Mutating a nanobody against a DUF3024 protein

The starting design was a 126-residue nanobody (VHH) modelled against a DUF3024 domain-containing protein from Quatrionicoccus australiensis. All structures and outcomes here are computed predictions, plausible but untested by experiment.

Target sequence: MTLPVLIRHLAQTKIEAYCNQRLPAHLPEQVRIDIEIDGDAVTLVESRPHFQHPERWSRLPVARFCFNPASNTWTLFRPHFGPHETWLPYPAKPERDLEKLISLLDTDQTGAFWG

Starting design: QVQLVESGGGLVQAGDSLRLSCAASGRTSSIKALAWFRQAPGKEREFVAAIRLRRDAPYYADSVRGRFTISKDNAKNTVNLRMNSLKSEDTAIYYCAAMTKSPLFLSFSPSKVNYWGQGTQVTVSS

Folding the sequences together gives this model.
């Protein structure tokens, strides 16, 4: 785990608040938003029941936020849809304030996140 | 400009199935999601189902979940609504809707719709 504990807690709190504010109560059976923390990255994943095996959840990558402790900034990544899960930089500058990047995720001007 | 044309409406009996289609034409590259709304007499237009086109991710109102299926056909630039186990409560004008922004967490208000179709009548007799 390379993400400092305080930064991890702040990021998790802000991203959870964003997701909870947006999920309608009647839809958790159709879709979930999960937050994955691994290394210096916080990843949002949309999950849906698998078509053929409804006890399983299919994974749909949404967004990734990577923290750089040297600059104390976050960088936003968008998923690349192909045979392998890969992440490409979203065209936005690194930000100290994670909420600026969450705003870009919410606006989703290109459709890269929620499209 | 985007134009939406619905087809497949009609008169059926309770328990029957019906398939609606919506063909989109014009400047469709800006469309992120397609949806169906319906309006029964004396009621406000309400969300039925939507699909986010890039992710192929369907969403349903609780009243139709398990009975209706929304799907897209990329080759024909259409979206379909298969309606099974129809009830008299499903009687309404069904409107195809297009959104140029993906609906976040299923906020499918009519105010978020950028383009509407003309509507197709579905009547379910008991």
């Amino acid at each position: 785990m390379t993400l400092p504990v305080l930064i991890r807690h702040l990021a998790q709190t802000k991203i959870e608040a964003y997701c909870n504010q947006r999920l309608p109560a009647h839809l958790p059976e159709q879709v979930r938003i999960d937050i994955e923390i691994d290394g210096d990255a916080v990843t949002l994943v949309e999950s849906r029941p698998h078509f053929q095996h409804p006890e399983r959840w299919s994974r749909l990558p949404v967004a990734r936020f990577c923290f750089n402790p040297a600059s104390n900034t976050w960088t936003l990544f968008r998923p690349h849809f192909g045979p392998h899960e890969t992440w490409l930089p979203y065209p936005a500058k690194p930000e100290r304030d994670l909420e600026k990047l969450i705003s870009l995720l919410d606006t989703d001007q290109t459709g890269a996140f929620w499209g | 400009q985007v134009q939406l044309v619905e087809s497949g409406g009609g008169l059926v009996q309770a328990g029957d199935s019906l398939r609606l289609s919506c063909a989109a034409s014009g400047r469709t590259s800006s469309i992120k999601a397609l949806a169906w709304f319906r309006q029964a007499p004396g009621k406000e237009r309400e969300f039925v189902a939507a699909i986010r086109l890039r992710r192929d991710a369907p969403y349903y109102a609780d009243s139709v979940r398990g009975r209706f299926t929304i799907s897209k056909d990329n080759a024909k630039n259409t979206v379909n609504l298969r309606m099974n186990s129809l009830k008299s409560e499903d009687t309404a004008i069904y409107y195809c809707a297009a959104m140029t922004k993906s609906p976040l967490f299923l906020s499918f208000s009519p105010s978020k719709v950028n383009y509407w179709g003309q509507g197709t009548q579905v009547t379910v007799s008991s």

Numbering is sequential along each chain, and residues belong to the binder unless marked as the target's. The nanobody sat mainly on CDR2 and CDR3. In CDR2, R52 formed a salt bridge with target E46, Y59 hydrogen-bonded to the same glutamate, and R54 and R55 lay against target G115. In CDR3, S102 met target W114, F105 packed among target R22, L23, I33 and W114, and L106 rested on target P24 and L27. Framework residues Y60 and R65 reached the target loop carrying E29 and Q30. Each trial mutated the best design so far, called the incumbent.

Trial 1 made R55S and S102N, and the modelled interaction got weaker. R55 had hydrogen-bonded to the backbone of target P61 and F113, and S102 to that of target W114. The variant could not be placed reliably. Serine lacks arginine's reach, a plausible cost, but the two mutations were not separated.

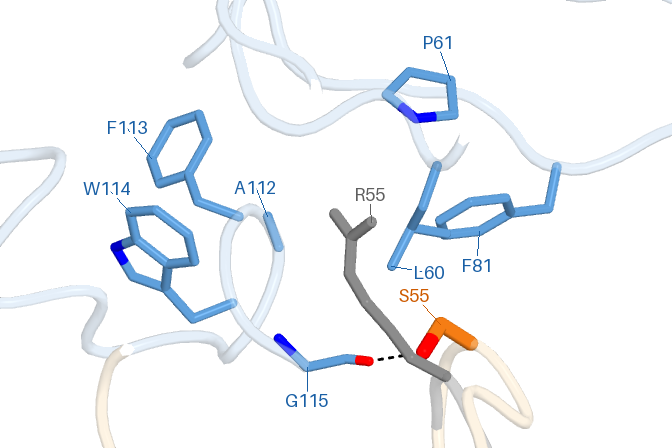
R55S beside target P61, F81, F113 and G115, with the old side chain gray, the new one orange and target residues blue. Here and below, any dashes link polar atoms that lie close in one sampled model; a bond that most other predictions lack is treated as absent in the text.

Trial 2, L106F, left the modelled interaction about the same. Leucine had lain on target P24 and L27, whereas phenylalanine leaned on target R22. One patch of packing seems to have been traded for another of similar worth, and the starting design remained the incumbent.

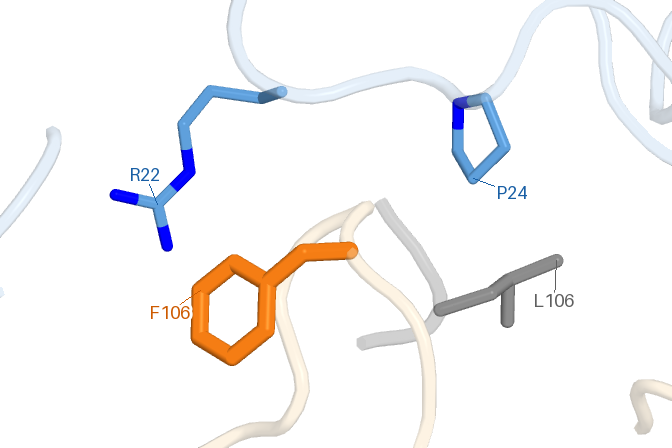
L106F near target R22 and P24, with the old binder laid onto the new pose.

In trial 3, P58N weakened the modelled interaction. P58 had hydrogen-bonded to target R48 through its backbone, and the variant had no dependable pose. Asparagine could in principle make the same bond, so the contacts did not explain the loss.

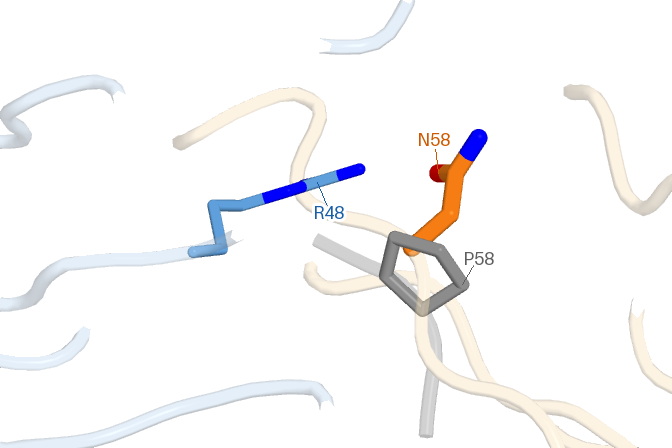
P58N beside target R48.

Trial 4 combined R52Y, S102H and F105I, and the modelled interaction became much weaker. All three original residues had touched target W114, and no convincing pose emerged without them. Tyrosine cannot form a salt bridge with target E46, and isoleucine offers less surface than a phenyl ring, though any of the three mutations may have contributed.

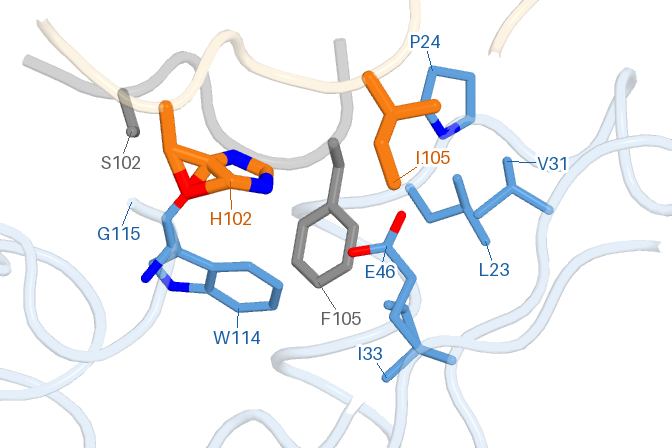
F105I and S102H among target L23, I33, E46 and W114.

Trial 5 paired R54I with S107L, and the modelled interaction got stronger. R54 had sat close to target R78, another positive charge. Isoleucine removed that likely repulsion, kept the contact with target G115 and added packing on target F81 and G111. Position 107 in CDR3 had no steady contact before or after, which points to R54I without proving it responsible. Both mutations entered the incumbent.

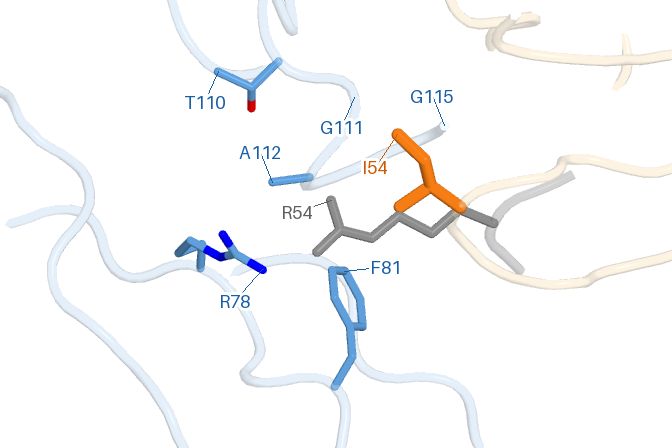
R54I near target R78, F81, G111 and G115.

With R52Y, A57G and Y59P in trial 6, the modelled interaction weakened sharply. R52 and Y59 had both bonded to target E46, while A57 only grazed target R48 and L60. The variant's placement was uncertain. Losing the glutamate's partners is a likely cause, although glycine and proline could also have reshaped CDR2.

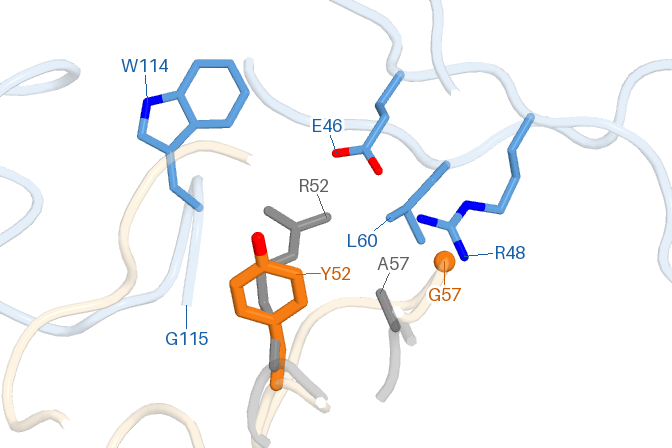
R52Y and A57G near target E46, R48, L60 and W114, with the variant laid onto the earlier design's pose.

Trial 7 introduced R52V and Y59H, giving a much weaker modelled interaction. No trustworthy pose was found. Valine is short and uncharged, and histidine does not reach as far as tyrosine's hydroxyl, so the polar bonds around target E46 probably suffered again.

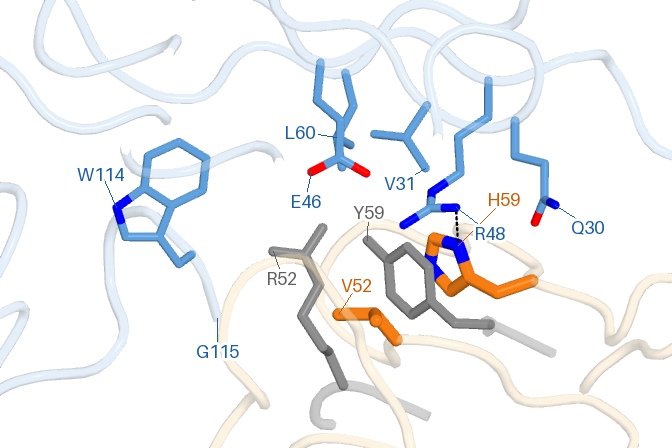
R52V and Y59H near target V31, E46, R48 and W114.

Trial 8 tried L106F on the current incumbent, and the modelled interaction grew stronger. Here leucine had packed on target V31, yet phenylalanine made no steady contact. Elsewhere, R52 gained a hydrogen bond to the backbone of target G115, and R55 to that of target A112, suggesting an indirect benefit. The mutation was kept. Its different result in trial 2 showed that an effect can depend on the surrounding sequence.

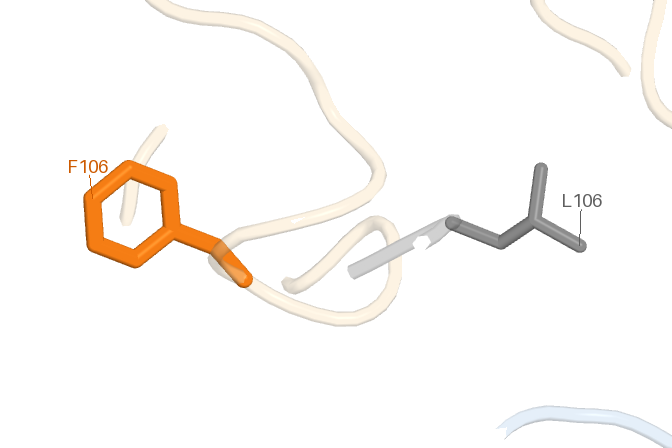
L106F with the old binder laid onto the new pose and no target residue close enough to draw.

In trial 9, I54R and P58T made the modelled interaction weaker. The restored arginine hydrogen-bonded to the backbone of target T110 and G111 but again approached target R78. T58 lost the backbone bond to target R48, and R55 lost its bonds to target A112 and G115. Charge repulsion would fit trial 5, though neither trial changed position 54 alone.

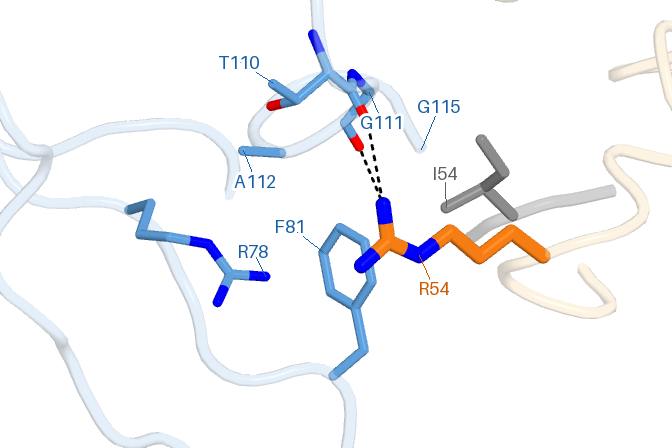
I54R near target R78, F81, T110 and G111.

Trial 10 made only L53E, and the modelled interaction got far weaker. L53 had no steady target contact and the variant had no reliable pose, so contacts offered no explanation. The leucine may support the shape of CDR2 in a way that a charged side chain cannot.

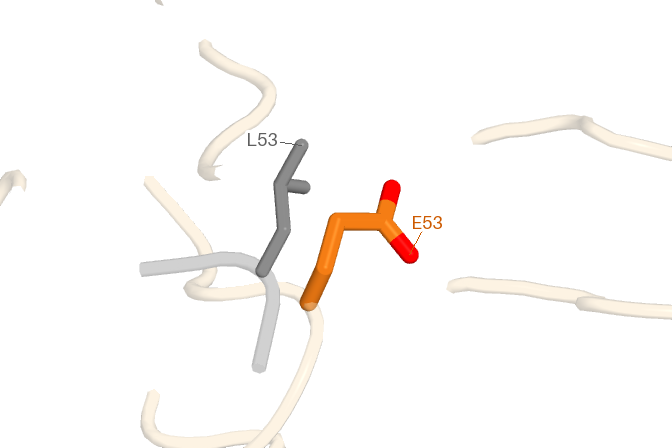
L53E, with no target residue close enough to draw.

L53S and Y59N followed in trial 11 and weakened the modelled interaction. Y59 had packed on target V31 and R48 and bonded to target E46. The shorter asparagine merely brushed the first two and lost the bond, while S53 scarcely met target G115. Y60 also lost its backbone bond to target Q30. The missing tyrosine is a plausible cause, though L53S may share the cost.

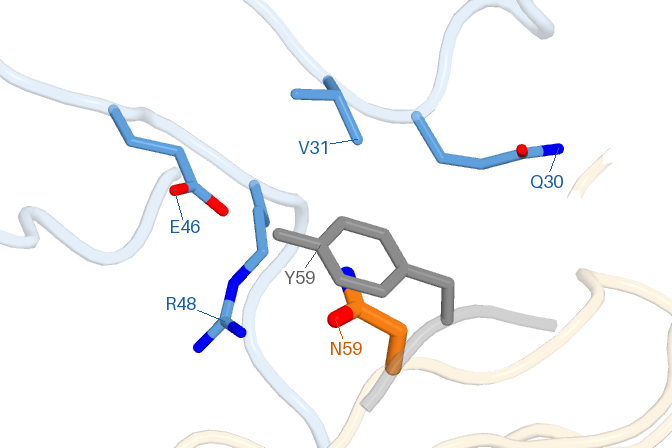
Y59N near target Q30, V31, E46 and R48.

Trial 12 brought together L53W, P58T and L107V, and the modelled interaction came out weaker. In the incumbent, L107 had come to lie across target P24, L27 and P28, and the smaller valine reached only target P24. T58 had no steady contact, and W53 only skimmed target G115. Reduced cover of that nonpolar target loop may have contributed.

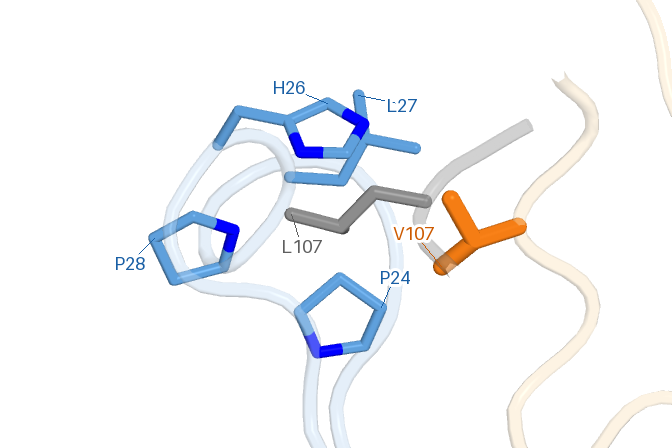
L107V beside target P24, H26, L27 and P28.

In trial 13, R55N, A57W and Y59L greatly weakened the modelled interaction. R55 had bonded to the backbone of target P61, A112 and F113, a span that asparagine would struggle to cover. Leucine has no hydroxyl for target E46, and tryptophan may have crowded target R48 and L60. With no settled pose for the variant, these remained inferences.

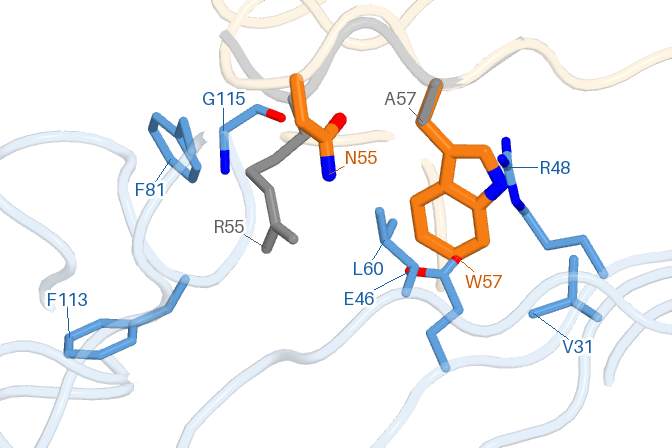
R55N and A57W near target R48, L60, F81 and F113, with the variant laid onto the earlier design's pose.

Trial 14 made F105W and L107P, and the modelled interaction was much weaker. F105 had packed on target R22, L23 and W114, whereas tryptophan lay on target R22 and P24. P107 lost the leucine's contacts with target P24, L27 and P28. New contacts from K32 in CDR1 to target Q109 and G111 apparently could not make up for the lost CDR3 packing.

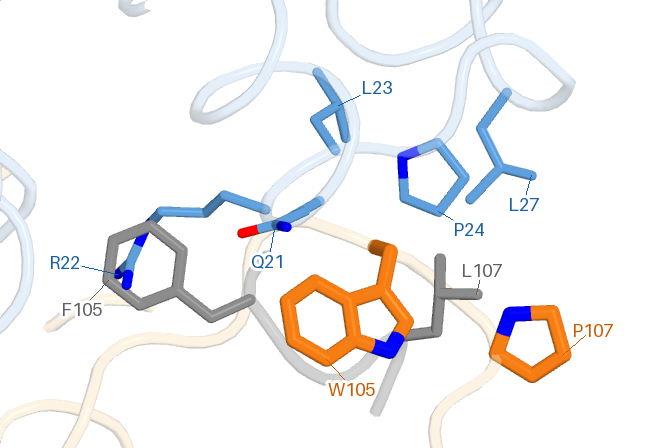
F105W and L107P near target R22, L23, P24 and L27, with the old binder laid onto the new pose.

Trial 15 combined P58T, P103V and F106G, and the modelled interaction became much stronger. Where F106 had made no steady contact, the backbone of G106 hydrogen-bonded to target E46. Glycine's small size and flexibility may have let CDR3 approach that strand. V103 lightly touched target W114, and T58 kept the backbone bond to target R48 that it had lacked in trials 9 and 12. K32, R55 and A57 gained packing on target G111, F113 and L60, respectively, although some hydrogen bonds elsewhere were lost. No mutation could be credited alone, and all three were carried forward.

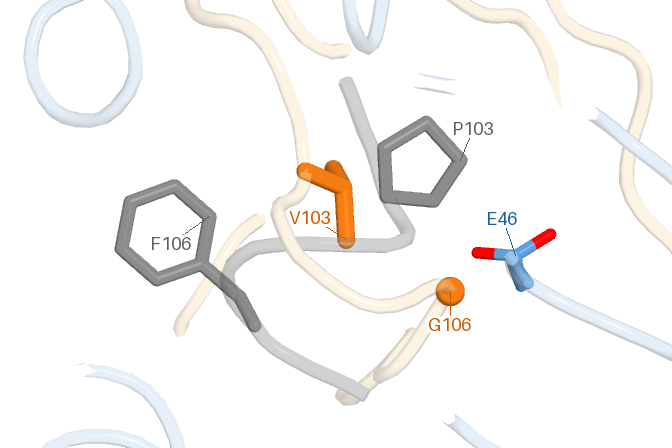
F106G and P103V with target E46, the old binder laid onto the new pose.

With L53N, Y59W and L107W in trial 16, the modelled interaction got far weaker. Y59 had bonded to target E46, and L107 had rested on target P24 and P28. The variant could not be positioned with confidence. Tryptophan may have been too bulky at either site, and replacing L53 may have unsettled CDR2.

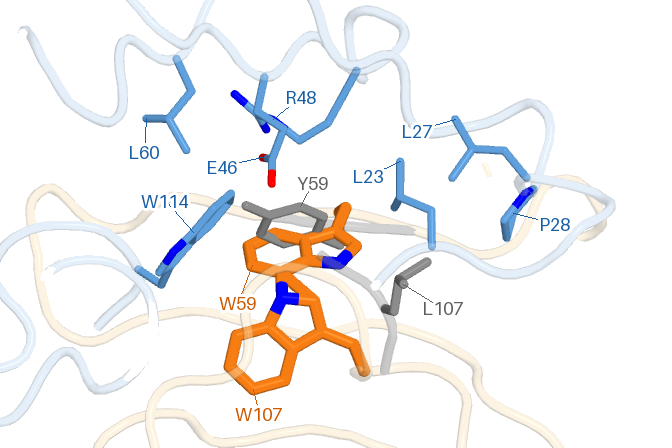
Y59W and L107W near target L27, P28, E46 and R48, with the variant laid onto the earlier design's pose.

Trial 17 introduced R52K, A57T and G106A, which made the modelled interaction much weaker. Lysine preserved arginine's contacts, including the salt bridge with target E46. A106, however, lost the backbone bond to that glutamate, and T57 only grazed target L60, where alanine had packed. This suggests little room at positions 57 and 106, although a cost from lysine was not excluded.

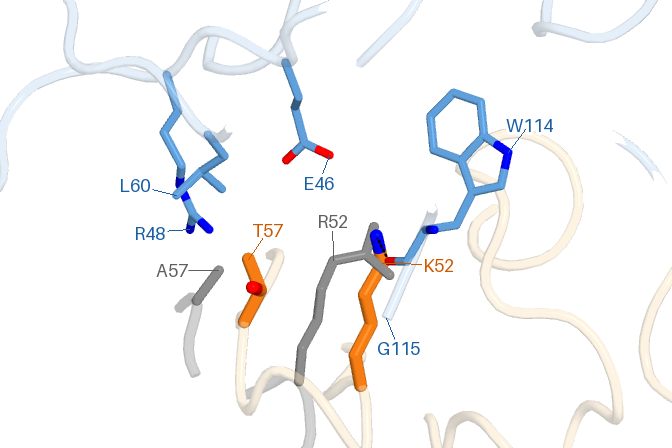
R52K and A57T near target E46, R48, L60 and W114.

The best design overall came from trial 15 and differed from the start by R54I, P58T, P103V, L106G and S107L. Its modelled interaction was much stronger than the starting design's, and its interface was predicted with confidence.

Final design: QVQLVESGGGLVQAGDSLRLSCAASGRTSSIKALAWFRQAPGKEREFVAAIRLIRDATYYADSVRGRFTISKDNAKNTVNLRMNSLKSEDTAIYYCAAMTKSVLFGLFSPSKVNYWGQGTQVTVSS

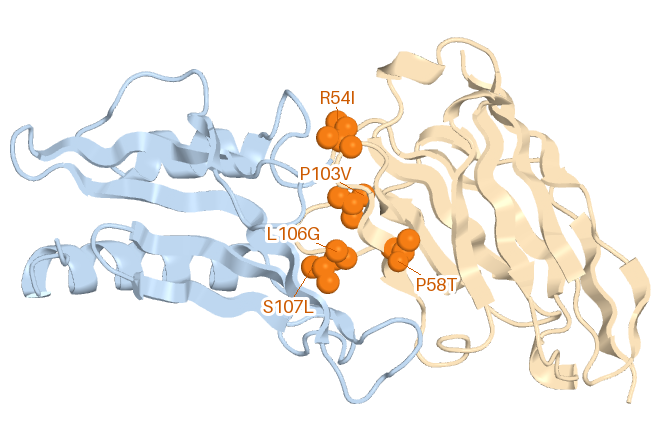
The whole final complex, with the target pale blue, the binder pale orange and side chains that differ from the start as orange spheres.

The predictions favor a binder that surrounds target E46 with a positive charge at 52, a tyrosine hydroxyl at 59 and the backbone of a glycine at 106. Around the target's C-terminal residues, they favor a long arginine at 55 for backbone hydrogen bonds and a nonpolar isoleucine at 54, with a small alanine at 57 against target L60. In CDR3, they favor serine at 102 beside target D108 and W114, phenylalanine at 105 among target Y18, L23, I33 and W114, and leucine at 107 on target P24 and P28. They disfavor positive charge near target R78, removal of the partners of target E46, added bulk at 57 or 105, and replacement of L53, particularly by glutamate, even though it hardly meets the target. Most of these preferences came from combined mutations, so they are best supported as a set.